The target is a protein from the DPANN group of archaea that contains an RNA-binding PUA-like domain of the kind found in rRNA small subunit methyltransferase F. Its site combines a helical surface with neighbouring strands and loops, and the binder is a nanobody.

Target sequence, possibly a single domain of the protein: MKKKLNRKEKRSMFLYIKERFGLGKEYFKDFDFFKTRKAIYITTKECLNSQLFKQAETAGIAFLRPNKVLKPTTNFLQLFGKHASKNVITLSREQAERFIRGEDLELDKIKKRGDWVEPGYVIVKYQEHILGCANFKEGVLKNMIAKSRRRHIKEL

Starting nanobody: DVQLVESGGGSVQAGGSLRLSCAASGKDSTFIVMGWFRQAPGKEREGVAAGMVFDDGSYYADSVKGRFTVSLDNAENTVYLQMNSLKPEDTALYYCAASRRSSWSLSNPSDWNYWGQGTQVTVSS

Backbone model:
Amino acid sequence: MKKKLNRKEKRSMFLYIKERFGLGKEYFKDFDFFKTRKAIYITTKECLNSQLFKQAETAGIAFLRPNKVLKPTTNFLQLFGKHASKNVITLSREQAERFIRGEDLELDKIKKRGDWVEPGYVIVKYQEHILGCANFKEGVLKNMIAKSRRRHIKEL
Amino acid sequence: DVQLVESGGGSVQAGGSLRLSCAASGKDSTFIVMGWFRQAPGKEREGVAAGMVFDDGSYYADSVKGRFTVSLDNAENTVYLQMNSLKPEDTALYYCAASRRSSWSLSNPSDWNYWGQGTQVTVSS
């Protein structure tokens, strides 16, 4: 069952996104949000207020998934990830190739001056490209790229 | 500023139940998580339970799983702790807490930005 996010829910979601990834709510000004049991979805304000919203099962795209904290989806990463300023790690080419293959990476060997990551979800980049998400735990970036998505990432 | 006010503490016989409430008020009372900690005499403050705005999952210390239930009322900005099957070892000062941090843990009180003054729960044999 789809439910439009109320003002308090949106404020809490935006607080998380700002605190975790440094993305202010200005990046989302043209959008609105609804929730199902599985995820928070992003959509246009027109779509949310239309008759299509009431009838369509998939009126928007998955944005964040509740999982102790809010896990970014592939859609979140592709649309907004390049603007993130917190909990972002940029890999070398060799490290990026290992990450794309599904390997976990030890943070102490990849962290550079100016990189700041906290336990939890981290956005992983190579140059300007968003490779995916990792879960930082005990000094290790745990690879969160889905197996099916890895098959679609052929080259850097 | 943000204020957390607990209520519902008291004395009860072992096996009994109590329900704690904590209302958040004040400017900018938006949080990522709300929850409960407790401190018994001579012991360190320990995390008890936590709930998030969007996650239907609740998080509990092992010592209270199955007996305590945390719930969050987003409309009232209120977190509850239903305590059933109470034991003498549950006797403690119970604190409401809230955090704006994206990384938090029941095992790390310093992750939590805001604290209530506490409400006493006493469980007699």

Residues are numbered sequentially along each chain. All structures are predictions, and every binding outcome is inferred from them without measurement.

At the start, the nanobody's CDR1 lies against target helix residues R11, S12, L15 and Y16. CDR2 spans the helix and the region from P66 to L70, while CDR3 reaches the helix, K68 and P119. Each step modifies the working design, the best one found up to that point.

## Step 1: F54W

The CDR2 substitution F54W is predicted to be tolerated. Phenylalanine rests against target L5, E9, S12, M13, I40, P66 and L70. Tryptophan keeps S12, P66 and L70 and adds Y16 and V69, while binder D55 and S103 lose their hydrogen bonds. The new packing may offset these losses, but it offers no net gain, and F54 stays.

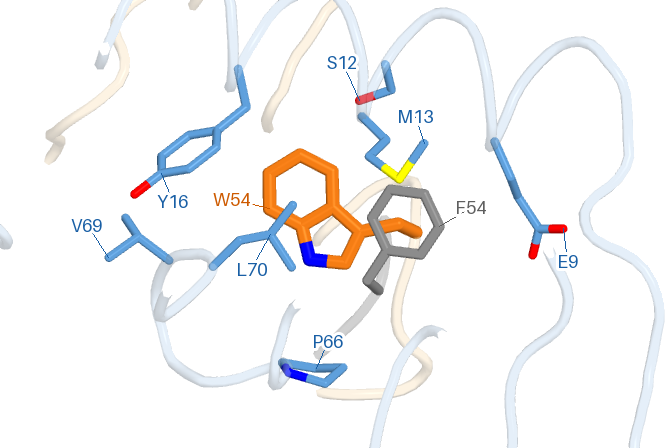
F54W near target S12, Y16, P66 and L70, with the old side chain in gray, the new one in orange and target residues in blue. The close-ups each come from a single predicted structure, whose polar contacts are dashed; the text follows the consensus of the predictions, so the two can differ.

## Step 2: F31N

In CDR1, F31N is predicted to be severely damaging. Binder F31 hydrogen-bonds to target S12 through its backbone, which asparagine could also do, yet the variant cannot be placed reliably on the target. The contacts do not explain this, although the ring may support the loop's shape.

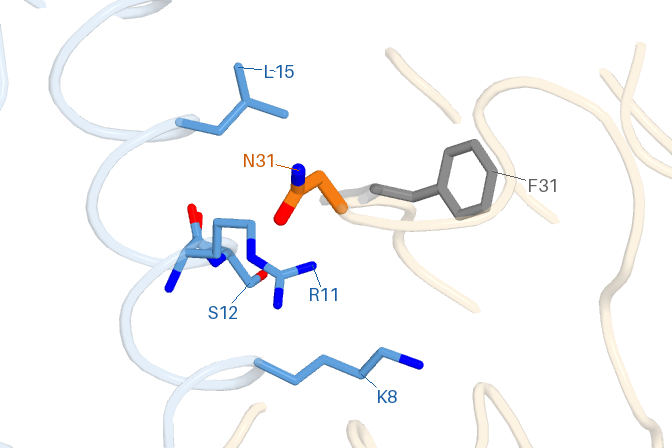
F31N beside target K8, R11, S12 and L15.

## Step 3: S102K

Introducing S102K into CDR3 is predicted to be highly damaging. Serine fits against target Y16, E19 and R20, whereas the lysine variant has no dependable binding mode. A long, positive side chain may crowd the helix and repel R20.

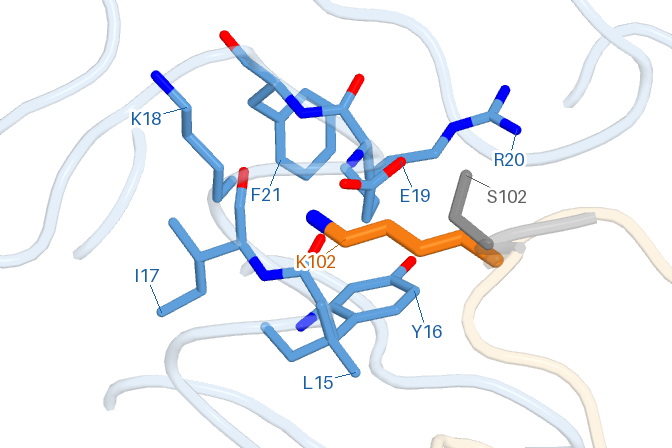
S102K, laid onto the earlier design's pose, near target Y16, E19 and R20.

## Step 4: T30P

T30P, in CDR1, is predicted to be strongly damaging. Threonine touches target R11, S12 and L15, and with proline the arrangement of the complex becomes uncertain. Proline restricts the backbone and removes an amide hydrogen, either of which could disturb the loop.

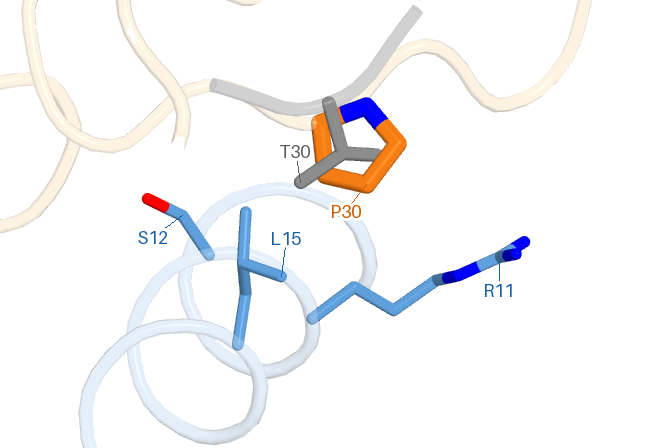
T30P against target R11, S12 and L15.

## Step 5: S103F

The CDR3 substitution S103F is predicted to be advantageous and enters the working design. Serine's hydrogen bond to the backbone of target P119 gives way to packing against E118 and P119, plausibly because an aromatic face suits the proline ring. Binder S102 gains a hydrogen bond to target R20, and binder W104 gains one to the backbone of target K68 as binder D55 loses its own.

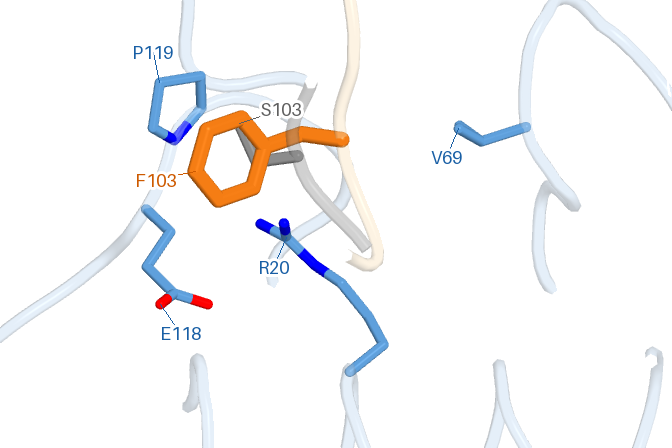
S103F with target R20, E118 and P119.

## Step 6: F54K, Y59D, R100V and S102K

Together, F54K and Y59D in CDR2 and R100V and S102K in CDR3 are predicted to be severely damaging. Beforehand, binder F54 touches target E9, S12, I40 and L70, while binder Y59, R100 and S102 engage target K68, L15 and the patch around R20, respectively. No reliable complex emerges afterwards. S102K, already damaging alone, may be sufficient cause, so the other substitutions cannot be judged.

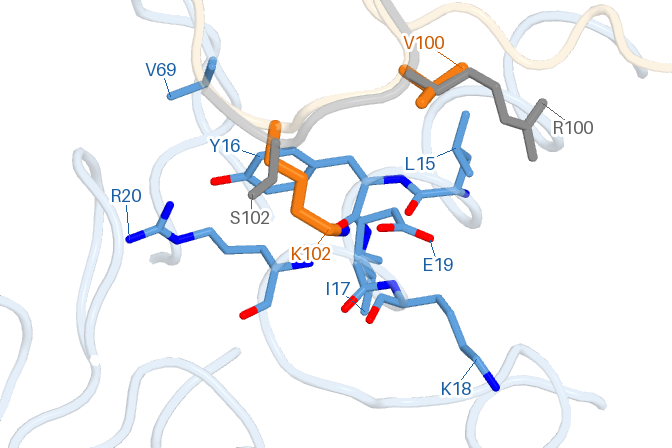
S102K and R100V, superimposed on the earlier design's pose, near target L15, Y16, E19 and R20.

## Step 7: D55Y

In CDR2, D55Y is predicted to be advantageous, and it is carried forward. Aspartate only grazes target K35 and P66, whereas tyrosine settles against I40, P66 and L70. Binder F54 also reaches target Y16, and binder D56 forms a salt bridge with target K35. Covering this nonpolar patch appears to outweigh the hydrogen bonds lost by binder Y59, S102 and W104.

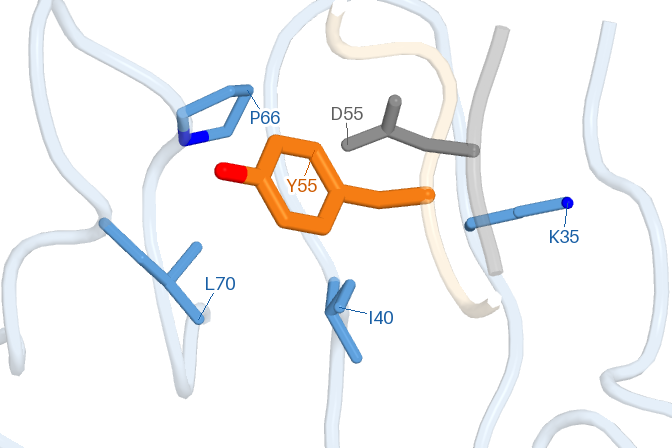
D55Y among target K35, I40, P66 and L70.

## Step 8: Y59Q

Y59Q, also in CDR2, is predicted to be tolerated without benefit and is not retained. Tyrosine's packing against target K68 is exchanged for a hydrogen bond to that residue's backbone, apparently an even trade. Contact with target L70 passes from binder Y55 to M52.

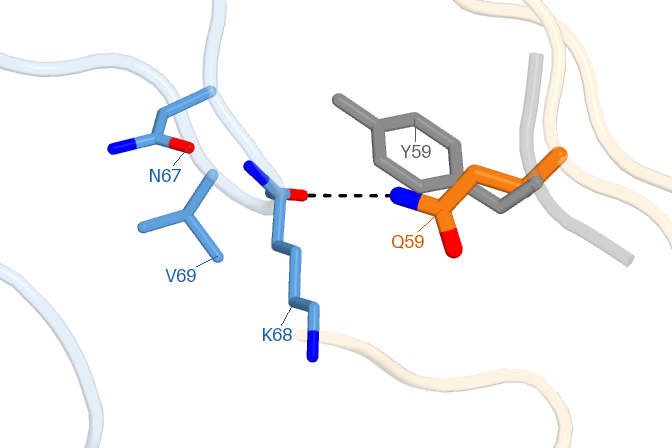
Y59Q beside target N67, K68 and V69.

## Step 9: M52L

The CDR2 substitution M52L is predicted to be neutral, leaving the working design unchanged. Methionine has no persistent target contact, while leucine reaches target L70. Binder Y55 leaves L70, lies against target K35 and hydrogen-bonds to the backbone of T36 and R37. The contacts do not reveal why these additions bring no gain.

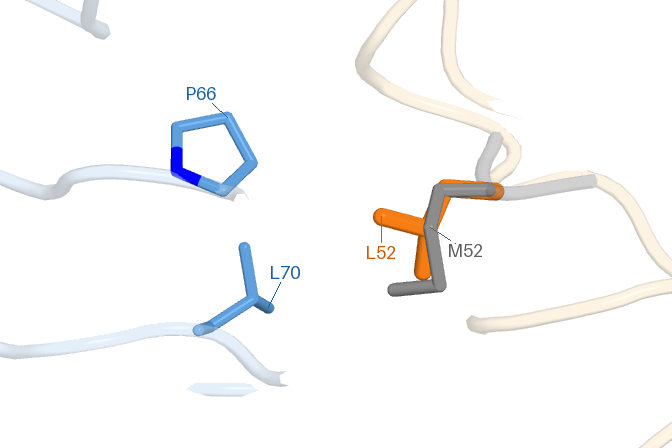
M52L near target P66 and L70.

## Step 10: R100K

In CDR3, R100K is predicted to be tolerated, though it is not adopted here. Both side chains rest on target L15, which suggests that the aliphatic stem they share matters more than the form of the charged tip.

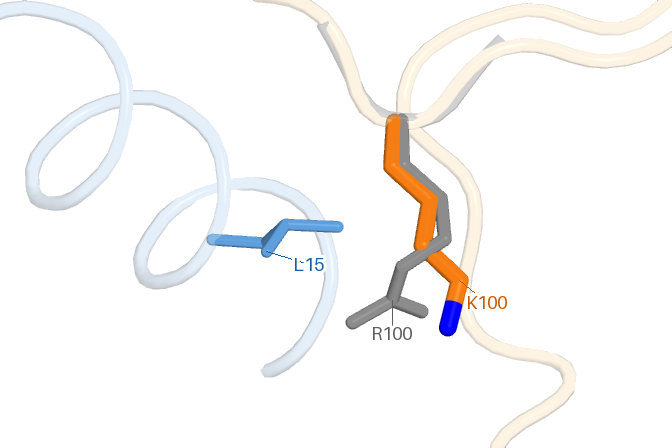
R100K next to target L15.

## Step 11: V53H

Placing V53H in CDR2 is predicted to be damaging. Valine sits against target S12, but histidine merely brushes E9 and S12. Binder F54 loses target I40 and binder Y55 loses target L70, despite gains in CDR3. The larger, more polar ring probably unsettles its aromatic neighbours.

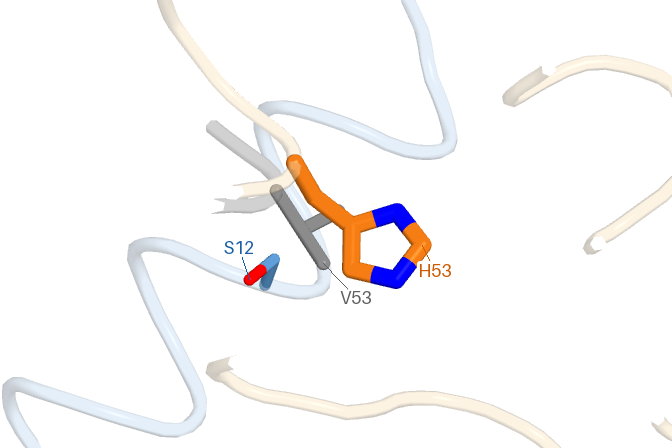
V53H beside target S12.

## Step 12: F31W, I32R, Y55L and S102K

The combination of F31W, I32R, Y55L and S102K, spanning all three CDRs, is predicted to be highly damaging. The original residues contact the target helix from S12 to R20 and the patch around I40, and the variant has no trustworthy placement. Arginine may suit target L15 and Y16 less well than binder I32 does, but S102K alone could account for the outcome.

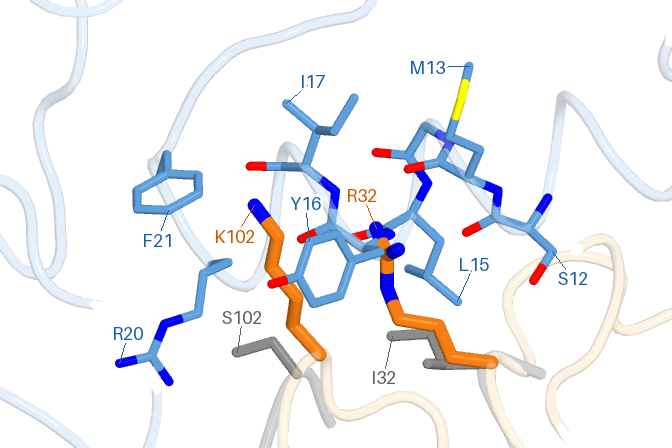
S102K and I32R, overlaid on the earlier design's pose, near target S12, L15, Y16 and R20.

## Step 13: M52L, G57T, Y59Q and R100K

Combining M52L, G57T and Y59Q in CDR2 with R100K in CDR3 is predicted to be advantageous, and all four join the working design. Binder L52 gains target L70, Q59 replaces packing on target K68 with a bond to its backbone, and K100 keeps the contact with target L15. Binder Y55 adds contact with target K35 and hydrogen bonds to the backbone of T36 and R37.

Position 57 has no lasting target contact as either glycine or threonine. The other three substitutions are individually neutral, so the gain may reflect small effects adding up, an influence of T57 on loop shape, or both.

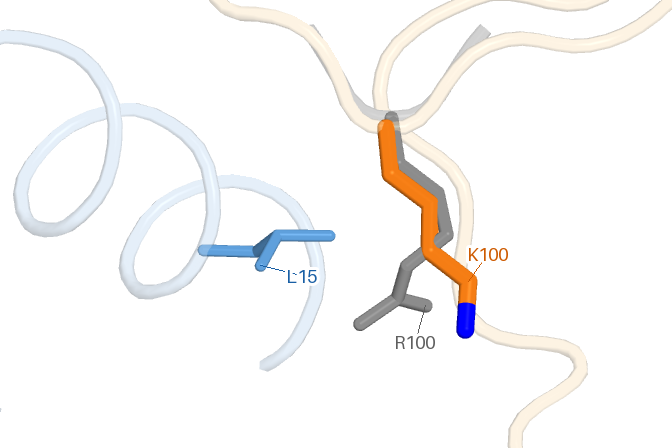
R100K alongside target L15.

## Step 14: V33A, L52M, Y55L and K100R

V33A in CDR1 and Y55L in CDR2, together with the reversions L52M and K100R, are predicted to be damaging. Binder L55 touches target I40, P66 and L70, but its side chain cannot reproduce tyrosine's hydrogen bonds to the backbone of T36, R37 and A39. Binder M52 loses target L70, Q59 loses its bond to target K68, and F103 loses target E118. Position 33 still makes no stable contact, and position 100 stays on target L15. Losing tyrosine is a plausible cause, though it is not isolated.

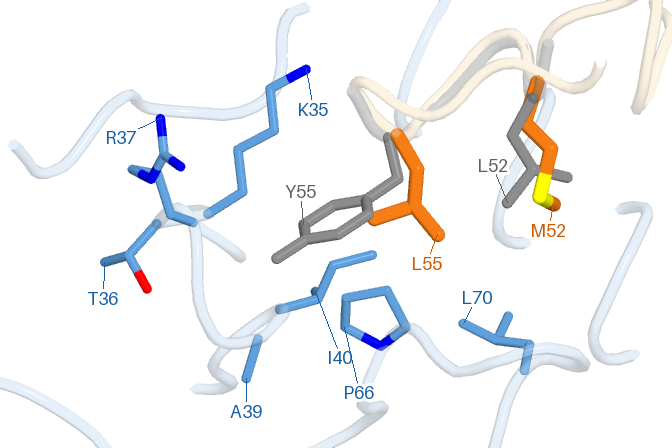
Y55L and L52M with target T36, R37, I40, P66 and L70.

## Step 15: F31I, L52S, Y55L and S102T

Across the three CDRs, F31I, L52S, Y55L and S102T are jointly predicted to be severely damaging. The replaced residues supply packing on target L70 and hydrogen bonds to S12, R20, T36, R37 and A39. The variant cannot be positioned with confidence, so the loss cannot be assigned to any one substitution.

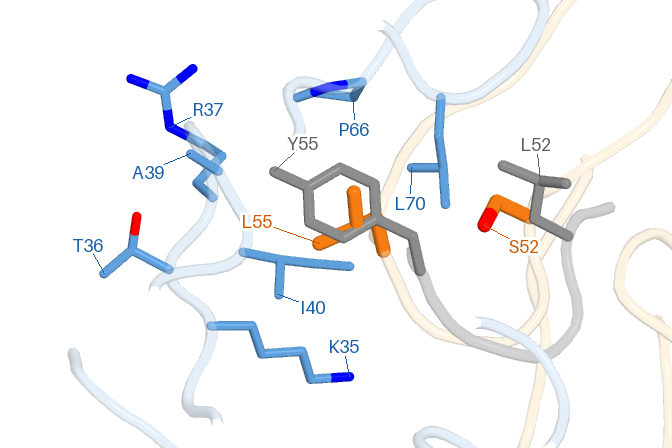
Y55L and L52S near target K35, A39, I40, P66 and L70.

## The resulting design

The best design overall comes from step 13 and carries M52L, D55Y, G57T, Y59Q, R100K and S103F. It is predicted to be a far better binder than the starting nanobody, and its interface is modelled with confidence.

Final sequence: DVQLVESGGGSVQAGGSLRLSCAASGKDSTFIVMGWFRQAPGKEREGVAAGLVFYDTSQYADSVKGRFTVSLDNAENTVYLQMNSLKPEDTALYYCAASKRSFWSLSNPSDWNYWGQGTQVTVSS

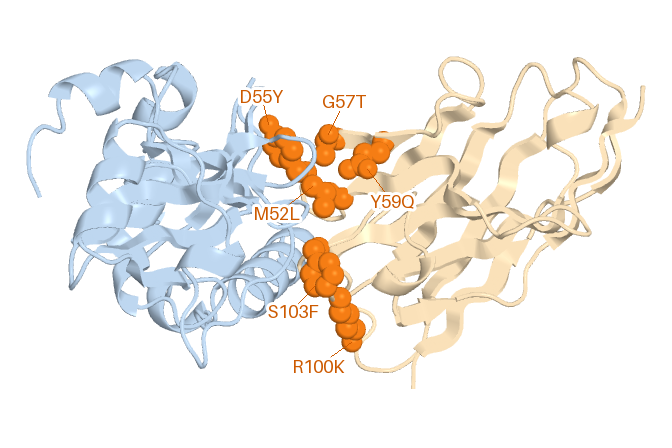
The final complex, with the target in pale blue, the binder in pale orange and side chains that differ from the start as orange spheres.

## What the target wants from a binder

The predictions favor an interface built around aromatic residues in CDR2. Binder F54 bridges the target helix and the nonpolar I40 and L70, and tryptophan is tolerated there in the starting design. Binder Y55 combines packing on target I40 and P66 with hydrogen bonds to the nearby backbone, while the acidic D56 pairs with target K35. In CDR3, phenylalanine is preferred to serine at position 103, facing target E118 and P119.

Along the target helix, the favored design keeps compact side chains at binder T30, I32, V53 and S102, and accepts arginine or lysine at position 100. Binder L52, T57, Q59 and K100 show a predicted benefit only as a group.

The predictions argue against proline at position 30, asparagine at 31, histidine at 53 and lysine at 102. Leucine at 55 also warrants caution, although it appears only alongside other substitutions.